# Shaping a minibinder against 7,8-dihydroneopterin aldolase

The target, 7,8-dihydroneopterin aldolase from Hyphomicrobiales: MKGVIDIVGLVLFAKHGVLDEEARIGQRFILDIKLEADVTEAVKHDRLADTVDYGEVVAVTESIFRGKRFYLIEAAAAHVASGILAHFPAVTNVRVTVKKPSAPISAVFDYVATTVERRRDG

The starting minibinder, 91 residues long: GSLERLLLLLIQFLQNYAKYVKEKKKSKSTVKIKYRFTKDGVTVKVYIYDSKGKETGYKEFKQKLPKKDKDKEKLYDFVENIQEYLENRIR

Predicted starting complex, target first:
């Protein structure tokens, strides 16, 4: 049985971006994460140990997202996706969206964003 | 000038930081950040209100504009000081 686990609206503070101001001061980002995993045993036995613990996914995501600075939000999103696959063997697919509400662009918008999707086989 | 554009960007980042702190702490406070350029620099005023609209915090921060682009570290320090106030005062 394939299951989908969503973490929506995860707010993280990080220093991604090309500007010195972004690197020094940082800004708020919003992440959405969609995982696919086999949930057969979790549904059958109703045990936390049989599923992907979304509390651990959040902790790992924060560590990965903040652990290295990237100029591009695409690179940050890909780094998170790869790290999730590496830390959670049961995950077969991960989609990471990184939203940047304070992008330093002379225009009016809610945010700029990117979405990266990674499958375990490539 | 370019320093004024930098200050406006830093104030925008500061407002974004206040939002982040509120979300992290699940605070129901309201934060207002006002600024005014003066002939010598910038004044930033931070107002904090509780969920009933009562003022629970206020602080004024002043910074002289640096004369050279290499001195913009002072602007970064200025913003970081305000971030520290927000972190400590938003509940």
């Amino acid at each position: 049985m394939k299951g989908v686990i969503d973490i929506v609206g995860l707010v993280l503070f990080a220093k991604h971006g090309v500007l010195d101001e972004e690197a020094r001061i940082g800004q708020r980002f919003i992440l959405d994460i969609k995982l696919e995993a086999d949930v057969t045993e979790a549904v059958k036995h109703d045990r936390l140990a049989d599923t992907v613990d979304y509390g651990e996914v959040v902790a790992v995501t924060e560590s990965i997202f903040r652990g290295k600075r990237f100029y591009l939000i695409e690179a940050a999103a890909a780094h998170v996706a790869s790290g999730i696959l590496a830390h959670f063997p049961a995950v077969t697919n991960v989609r990471v969206t990184v939203k940047k509400p304070s992008a330093p662009i002379s225009a009016v918008f809610d945010y700029v964003a990117t979405t990266v999707e990674r499958r375990r086989d490539g | 000038g370019s320093l004024e554009r930098l200050l406006l960007l830093l104030i925008q980042f500061l407002q974004n930081y206040a939002k982040y702190v509120k979300e992290k702490k699940k605070s129901k406070s309201t934060v207002k950040i006002k600024y005014r350029f003066t002939k010598d620099g910038v004044t930033v005023k931070v107002y904090i209100y509780d969920s009933k609209g009562k003022e629970t915090g206020y602080k004024e921060f002043k910074q002289k504009l640096p004369k050279k682009d290499k001195d913009k570290e002072k602007l970064y320090d200025f913003v970081e000081n305000i971030q520290e106030y927000l972190e400590n005062r938003i509940r």

The site on the target includes a helix bearing Glu21, Arg24 and Ile25, strands bearing Val11, Phe13 and Arg28, and a loop around Ser102. The binder meets it with two helices.

All structures and outcomes here are computed rather than measured. Each trial modifies the best design so far, called the reference, and is compared with it. Residues belong to the binder unless assigned to the target.

## Trial 1

Phe13 lies against target Glu21, Glu22, Ile25 and Ser102, Lys19 against target Arg28, and Tyr76 against target Glu21 and Arg24. Give me a call on Phe13 to Leu, Lys19 to Arg and Tyr76 to Ile: keep, cut, or indifferent?

Prediction: Cut; binding worsens. No reliable complex emerges, so contacts cannot tell us which replacement is responsible.

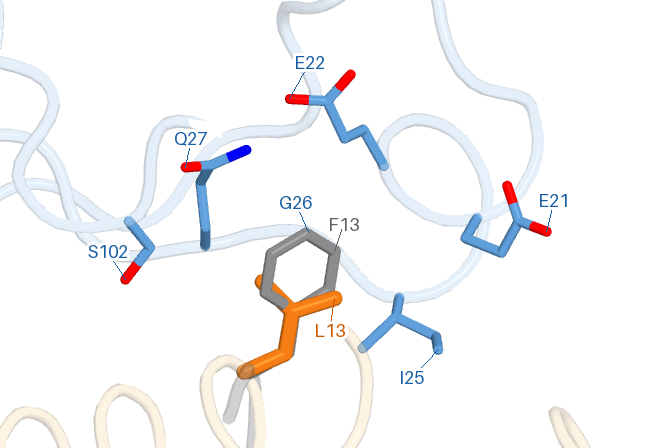
Phe13 to Leu, with the old side chain gray, the new one orange, and target residues including Glu21, Ile25 and Ser102 blue. Each close-up shows one of several predicted models, with close polar atoms joined by dashes; the description keeps to bonds found in a majority of the models.

## Trial 2

In helix 1, Ser2 has no steady partner, Leu6 touches target Glu21, and Tyr17 touches target Phe13. Is a variant with Ser2 to Lys, Leu6 to Ser and Tyr17 to Phe going to bind worse?

Prediction: No, far better, and it becomes the reference. Ser6 hydrogen-bonds to target Glu21, plausibly suiting a carboxylate better than leucine does. Phe17 stays on target Phe13, and Lys2 remains free. Elsewhere, Lys72 gains a salt bridge to target Glu21, Leu10 reaches target Ile25, and binder Phe13 reaches target Gln27. No replacement earns the credit alone.

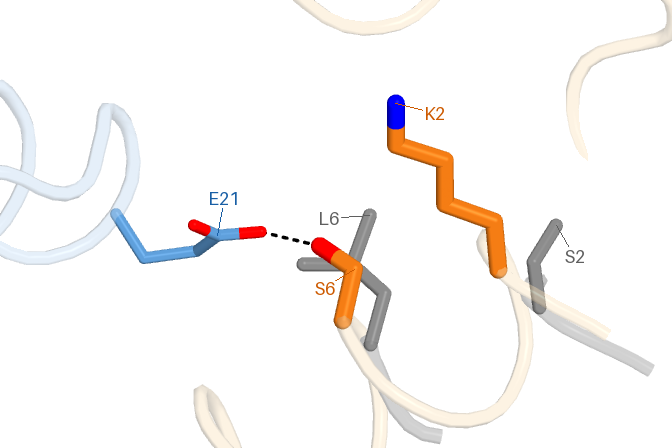
Leu6 to Ser and Ser2 to Lys, with target Glu21.

## Trial 3

Leu9 contacts target Glu21 and Pro104, while binder Phe13 spans target Glu21, Glu22, Ile25, Gln27 and Ser102. Give a verdict on Leu9 to Ile with Phe13 to Leu: tighter, looser, or the same binding?

Prediction: Much tighter, so both carry forward. Ile9 meets target Leu19 and Glu21; Leu13 meets target Glu21, Ile25 and Gln27. Asn16 gains contact with target Gln27 and Arg28, although Tyr76 loses a contact with target Ile25. Perhaps the pair lets helix 1 settle more comfortably. Leu13 also appears in trial 1, so its company evidently matters.

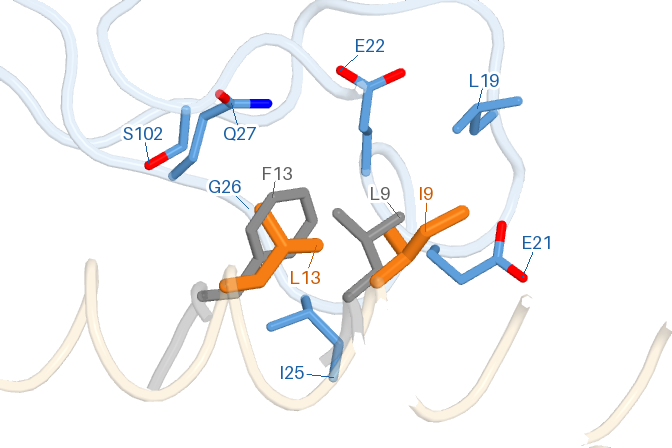
Phe13 to Leu and Leu9 to Ile, with target Leu19, Glu21, Ile25 and Gln27.

## Trial 4

Leu13 rests on target Glu21, Ile25 and Gln27. Glu23 forms a salt bridge with target Arg28, and Glu80 with target Arg24. Judge Leu13 to Val, Glu23 to Lys and Glu80 to Ala together: does binding drop?

Prediction: Yes, it drops sharply, and the reference stays. The binder cannot be placed with confidence. Shortening a central side chain, facing an arginine with lysine and removing another arginine's acidic partner could all contribute.

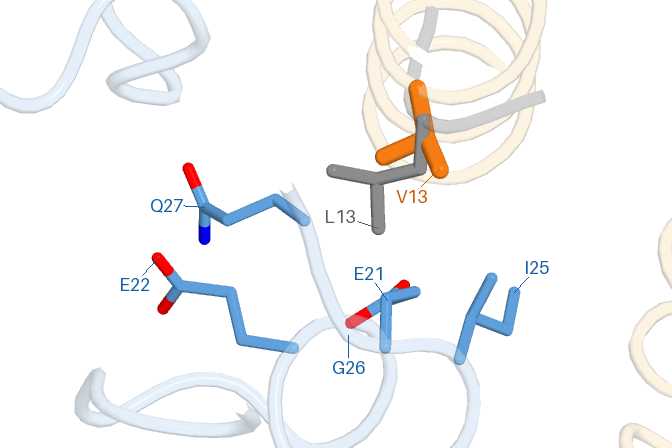
Leu13 to Val, with target Glu21, Glu22, Ile25 and Gln27.

## Trial 5

Besides pairing with target Arg24, Glu80 in helix 2 leans on target Ile25. What is your call on Glu80 to Gln: keep, cut, or indifferent?

Prediction: Indifferent; binding is flat, and Glu80 stays. Glutamine still touches target Ile25, but target Arg24 loses its salt bridges to both position 80 and Asp77. These may be worth little because water competes for the charges.

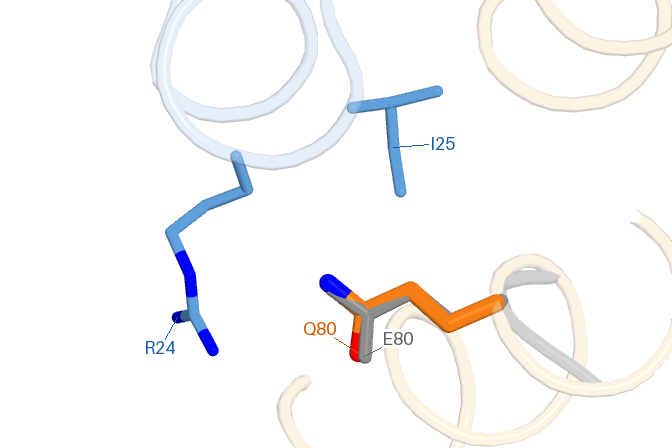
Glu80 to Gln, with target Arg24 and Ile25.

## Trial 6

Asn16 in helix 1 touches target Gln27 and hydrogen-bonds to target Ser102 and the backbone of target Arg28. Is the Asn16 to Ser variant going to bind worse?

Prediction: No, better, making it the reference. Serine keeps the backbone bond and the contact with target Gln27. Gln12 now bonds to the backbone of target Ser102, Ile9 reaches target Pro104, and Leu13 reaches target Glu22. The smaller side chain probably lets its neighbours approach more closely.

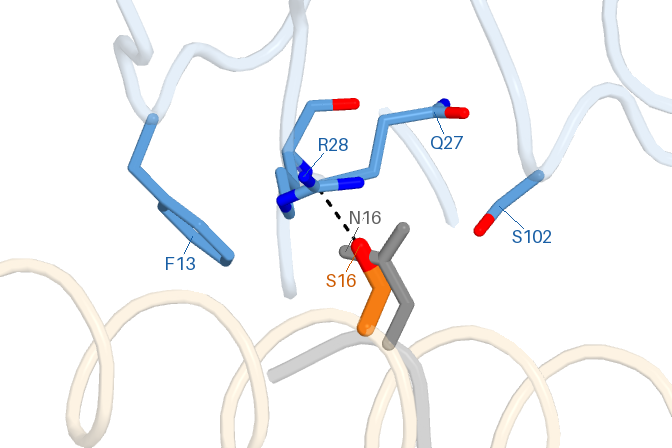
Asn16 to Ser, with target Phe13, Gln27, Arg28 and Ser102.

## Trial 7

Lys45 and Tyr49, in strand 2, make no lasting target contact; Glu80 meets target Arg24 and Ile25. Your verdict on Lys45 to Glu, Tyr49 to Lys and Glu80 to Gln: tighter, looser, or the same?

Prediction: About the same, so none is adopted. The strand positions remain out of contact, and Gln80 again preserves packing while target Arg24 loses its bridges to positions 77 and 80.

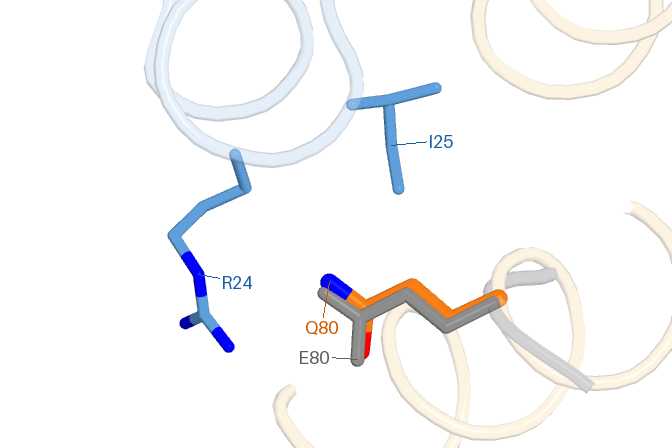
Glu80 to Gln, beside target Arg24 and Ile25.

## Trial 8

Gln12 bonds to the backbone of target Ser102, Tyr76 covers target Glu21 and Arg24, and Glu80 meets target Arg24 and Ile25. Judge Gln12 to Ile, Tyr76 to Ile and Glu80 to Gln: does binding drop?

Prediction: No, it holds steady, and the reference stands. Ile12, Ile76 and Gln80 touch target Ser102, Arg24 and Ile25 respectively. Lys72 pairs with target Asp20 and Gln83 reaches target Ile25, possibly offsetting the lost hydrogen bond and salt bridges.

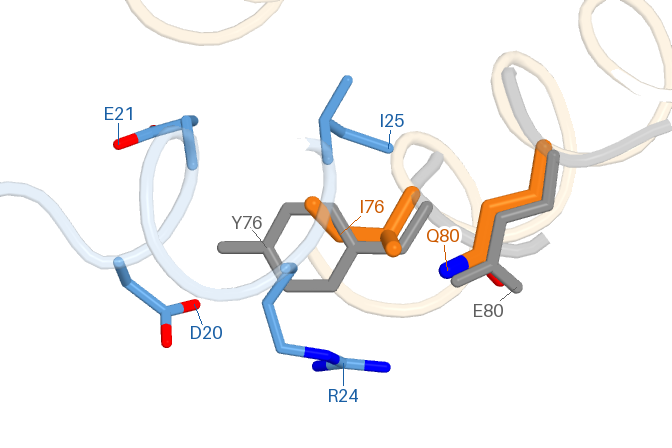
Tyr76 to Ile and Glu80 to Gln, with target Asp20, Glu21, Arg24 and Ile25.

## Trial 9

Lys70 sits in a loop without a regular target partner, while Glu80 pairs with target Arg24. Make the call on Lys70 to Asp with Glu80 to Gln: keep, cut, or indifferent?

Prediction: Indifferent; binding is essentially unchanged, and neither is kept. Contacts shift as they do with Gln80 alone, suggesting that the loop's charge matters little.

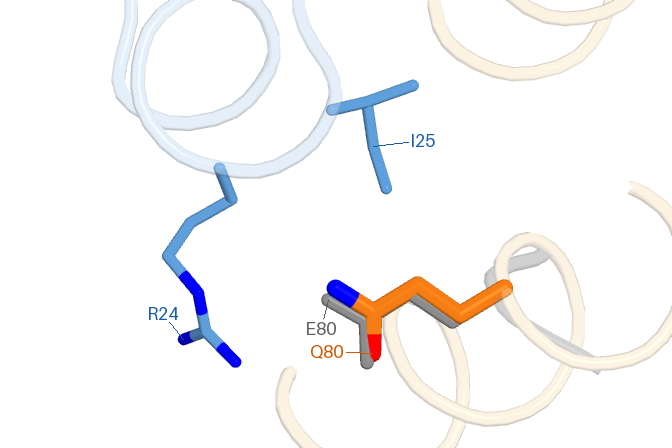
Glu80 to Gln, near target Arg24 and Ile25.

## Trial 10

Lys19 holds a positive charge close to target Arg28. Glu23 bridges to that arginine and touches target Val11. Will Lys19 to Asp with Glu23 to Tyr bind worse?

Prediction: Yes, worse, so both are discarded. Asp19 gains a salt bridge to target Arg28, and Ser16 a hydrogen bond to target Ser102, but Tyr23 retains only target Val11. An acid at 19 apparently cannot stand in for Glu23, though neither replacement is tested alone.

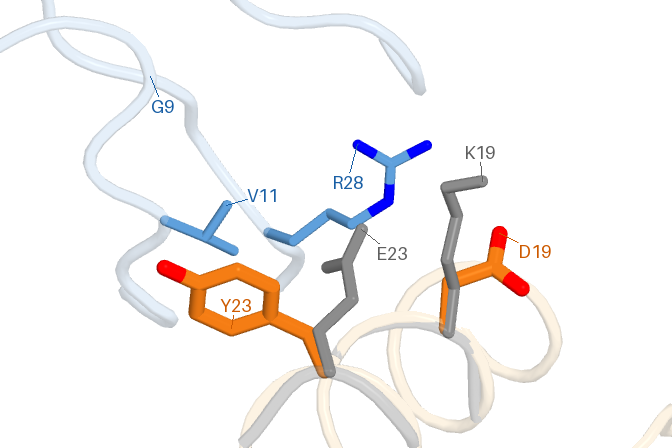
Glu23 to Tyr and Lys19 to Asp, with target Gly9, Val11 and Arg28.

## Trial 11

Glu60 in strand 3 has no stable target contact; Tyr76 and Glu80 together cover target Glu21, Arg24 and Ile25. Give a verdict on Glu60 to Lys, Tyr76 to Ile and Glu80 to Gln: tighter, looser, or the same?

Prediction: Much the same, leaving the reference in place. Ile76 touches target Arg24, which loses its bridges to positions 77 and 80. Gln83 packs against target Ile25 and bonds to its backbone, which may compensate.

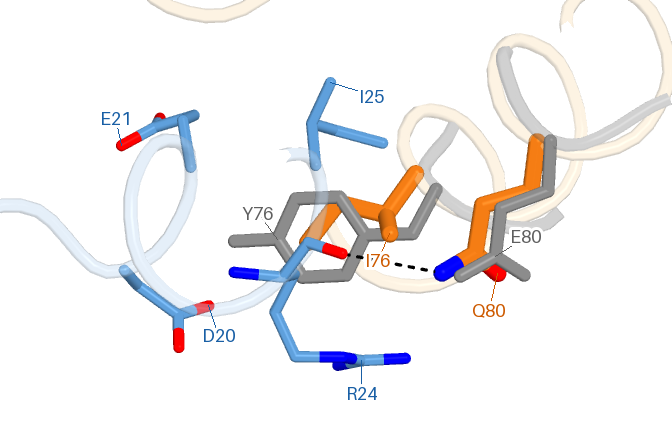
Tyr76 to Ile and Glu80 to Gln, beside target Asp20, Glu21, Arg24 and Ile25.

## Trial 12

Lys19 adjoins target Arg28, Lys70 is unengaged, and Tyr76 rests on target Glu21 and Arg24. Judge Lys19 to Glu, Lys70 to Asn and Tyr76 to Ile: does binding drop?

Prediction: No, it stays about level, and nothing carries forward. Glu19 only grazes target Arg28, while Ile76 contacts target Asp20, Glu21, Arg24 and Ile25. Removing the like-charge pairing brings no evident benefit, so that repulsion may be mild.

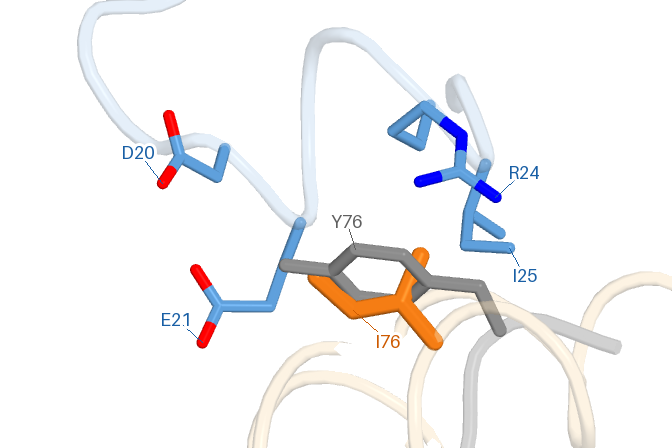
Tyr76 to Ile, with target Asp20, Glu21, Arg24 and Ile25.

## Trial 13

Gln12 hydrogen-bonds to the backbone of target Ser102, and loop residue Ser29 has no steady partner. Your call on Gln12 to Ile with Ser29 to Gly: keep, cut, or indifferent?

Prediction: Indifferent; binding is flat, and the reference remains. Ile12 touches target Ser102 but cannot offer a side-chain hydrogen bond. Ser16 gains one to that residue, perhaps balancing the loss.

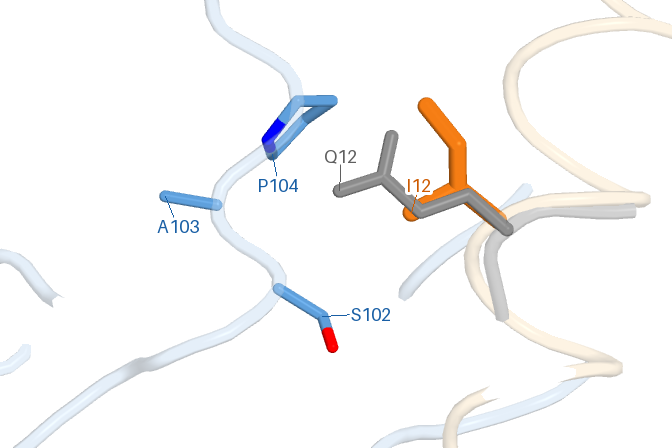
Gln12 to Ile, with target Ser102, Ala103 and Pro104.

## Trial 14

Lys70 lies outside the interface, and Tyr76 against target Glu21 and Arg24. Is Lys70 to Asp with Tyr76 to Ile going to bind worse?

Prediction: No, about equally, so the reference is unchanged. Ile76 adds target Asp20 and Ile25 to those contacts, Lys72 pairs with target Asp20, and Gln83 bonds to the backbone of target Ile25. The ring seems dispensable; why the added contacts bring no gain is unclear.

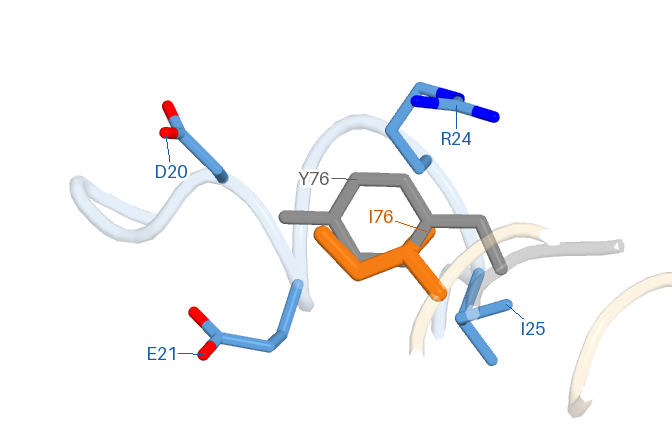
Tyr76 to Ile, beside target Asp20, Glu21, Arg24 and Ile25.

## Trial 15

Leu10 touches target Glu21 and Ile25, Glu23 target Val11 and Arg28, and Tyr76 target Glu21 and Arg24. Your verdict on Leu10 to Gly, Glu23 to Tyr and Tyr76 to Phe: tighter, looser, or the same?

Prediction: Looser, and the set is dropped. Phe76 packs broadly along the target helix, but Gly10 scarcely reaches target Ile25, and positions 20 and 23 both lose target Arg28. Lost packing, the missing salt bridge and glycine's tendency to destabilize helices are all plausible causes.

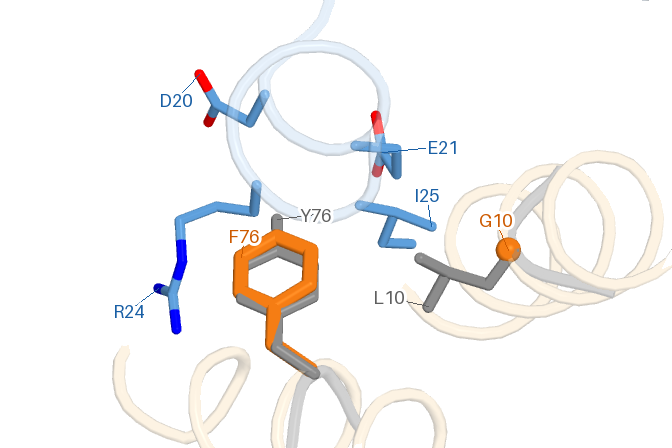
Tyr76 to Phe and Leu10 to Gly, with target Asp20, Glu21, Arg24 and Ile25.

## Trial 16

Tyr20 spreads over target Val11, Leu12, Phe13 and Arg28. Glu23 pairs with target Arg28, and Glu73 with target Arg24. Judge Tyr20 to His, Glu23 to Asp and Glu73 to Val: does binding drop?

Prediction: Yes, it drops, so the reference stays. His20 keeps only target Phe13 and Arg28, Asp23 keeps its salt bridge without the packing, and Val73 hardly meets target Arg24. Uncovering the target strand around Val11 may explain the decline, as may losing Glu73's bridge.

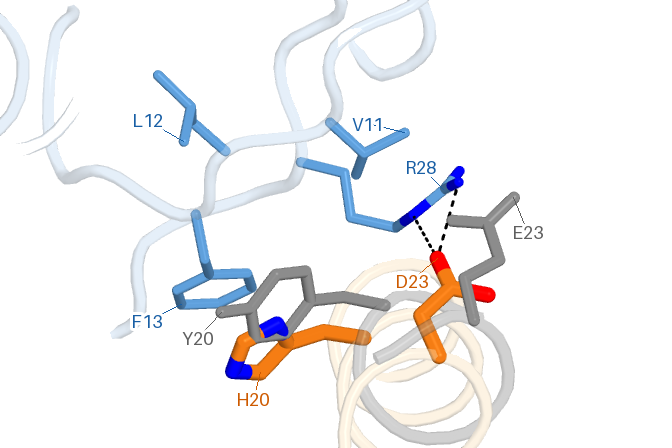
Tyr20 to His and Glu23 to Asp, with target Val11, Leu12, Phe13 and Arg28.

## What the target wants

The best design, from trial 6, is predicted to bind far better than the start: GKLERSLLILIQLLQSFAKYVKEKKKSKSTVKIKYRFTKDGVTVKVYIYDSKGKETGYKEFKQKLPKKDKDKEKLYDFVENIQEYLENRIR

It carries Ser2 to Lys, Leu6 to Ser, Leu9 to Ile, Phe13 to Leu, Asn16 to Ser and Tyr17 to Phe.

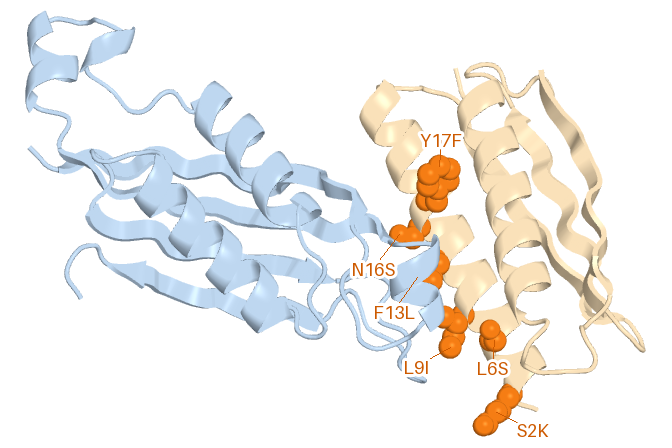
The final complex, with the target pale blue, the binder pale orange and the changed side chains as orange spheres.

The predictions favor an interface led by helix 1: a small hydrogen-bond donor at 6 for target Glu21, aliphatic side chains at 9, 10 and 13 along the target helix, and serine at 16 for the backbone of target Arg28. They also favor aromatics at 17 and 20 over target Phe13, and glutamate at 23 reaching target Val11 and Arg28. Only Ser16's benefit is isolated; the rest is inferred from grouped replacements.

Helix 2 supplies charged partners for target Glu21 and Arg24 but appears more tolerant, accepting isoleucine at 76 and glutamine at 80. The predictions argue against combinations that replace Glu23 while shrinking Leu10, Leu13 or Tyr20, and against moving its negative charge to position 19.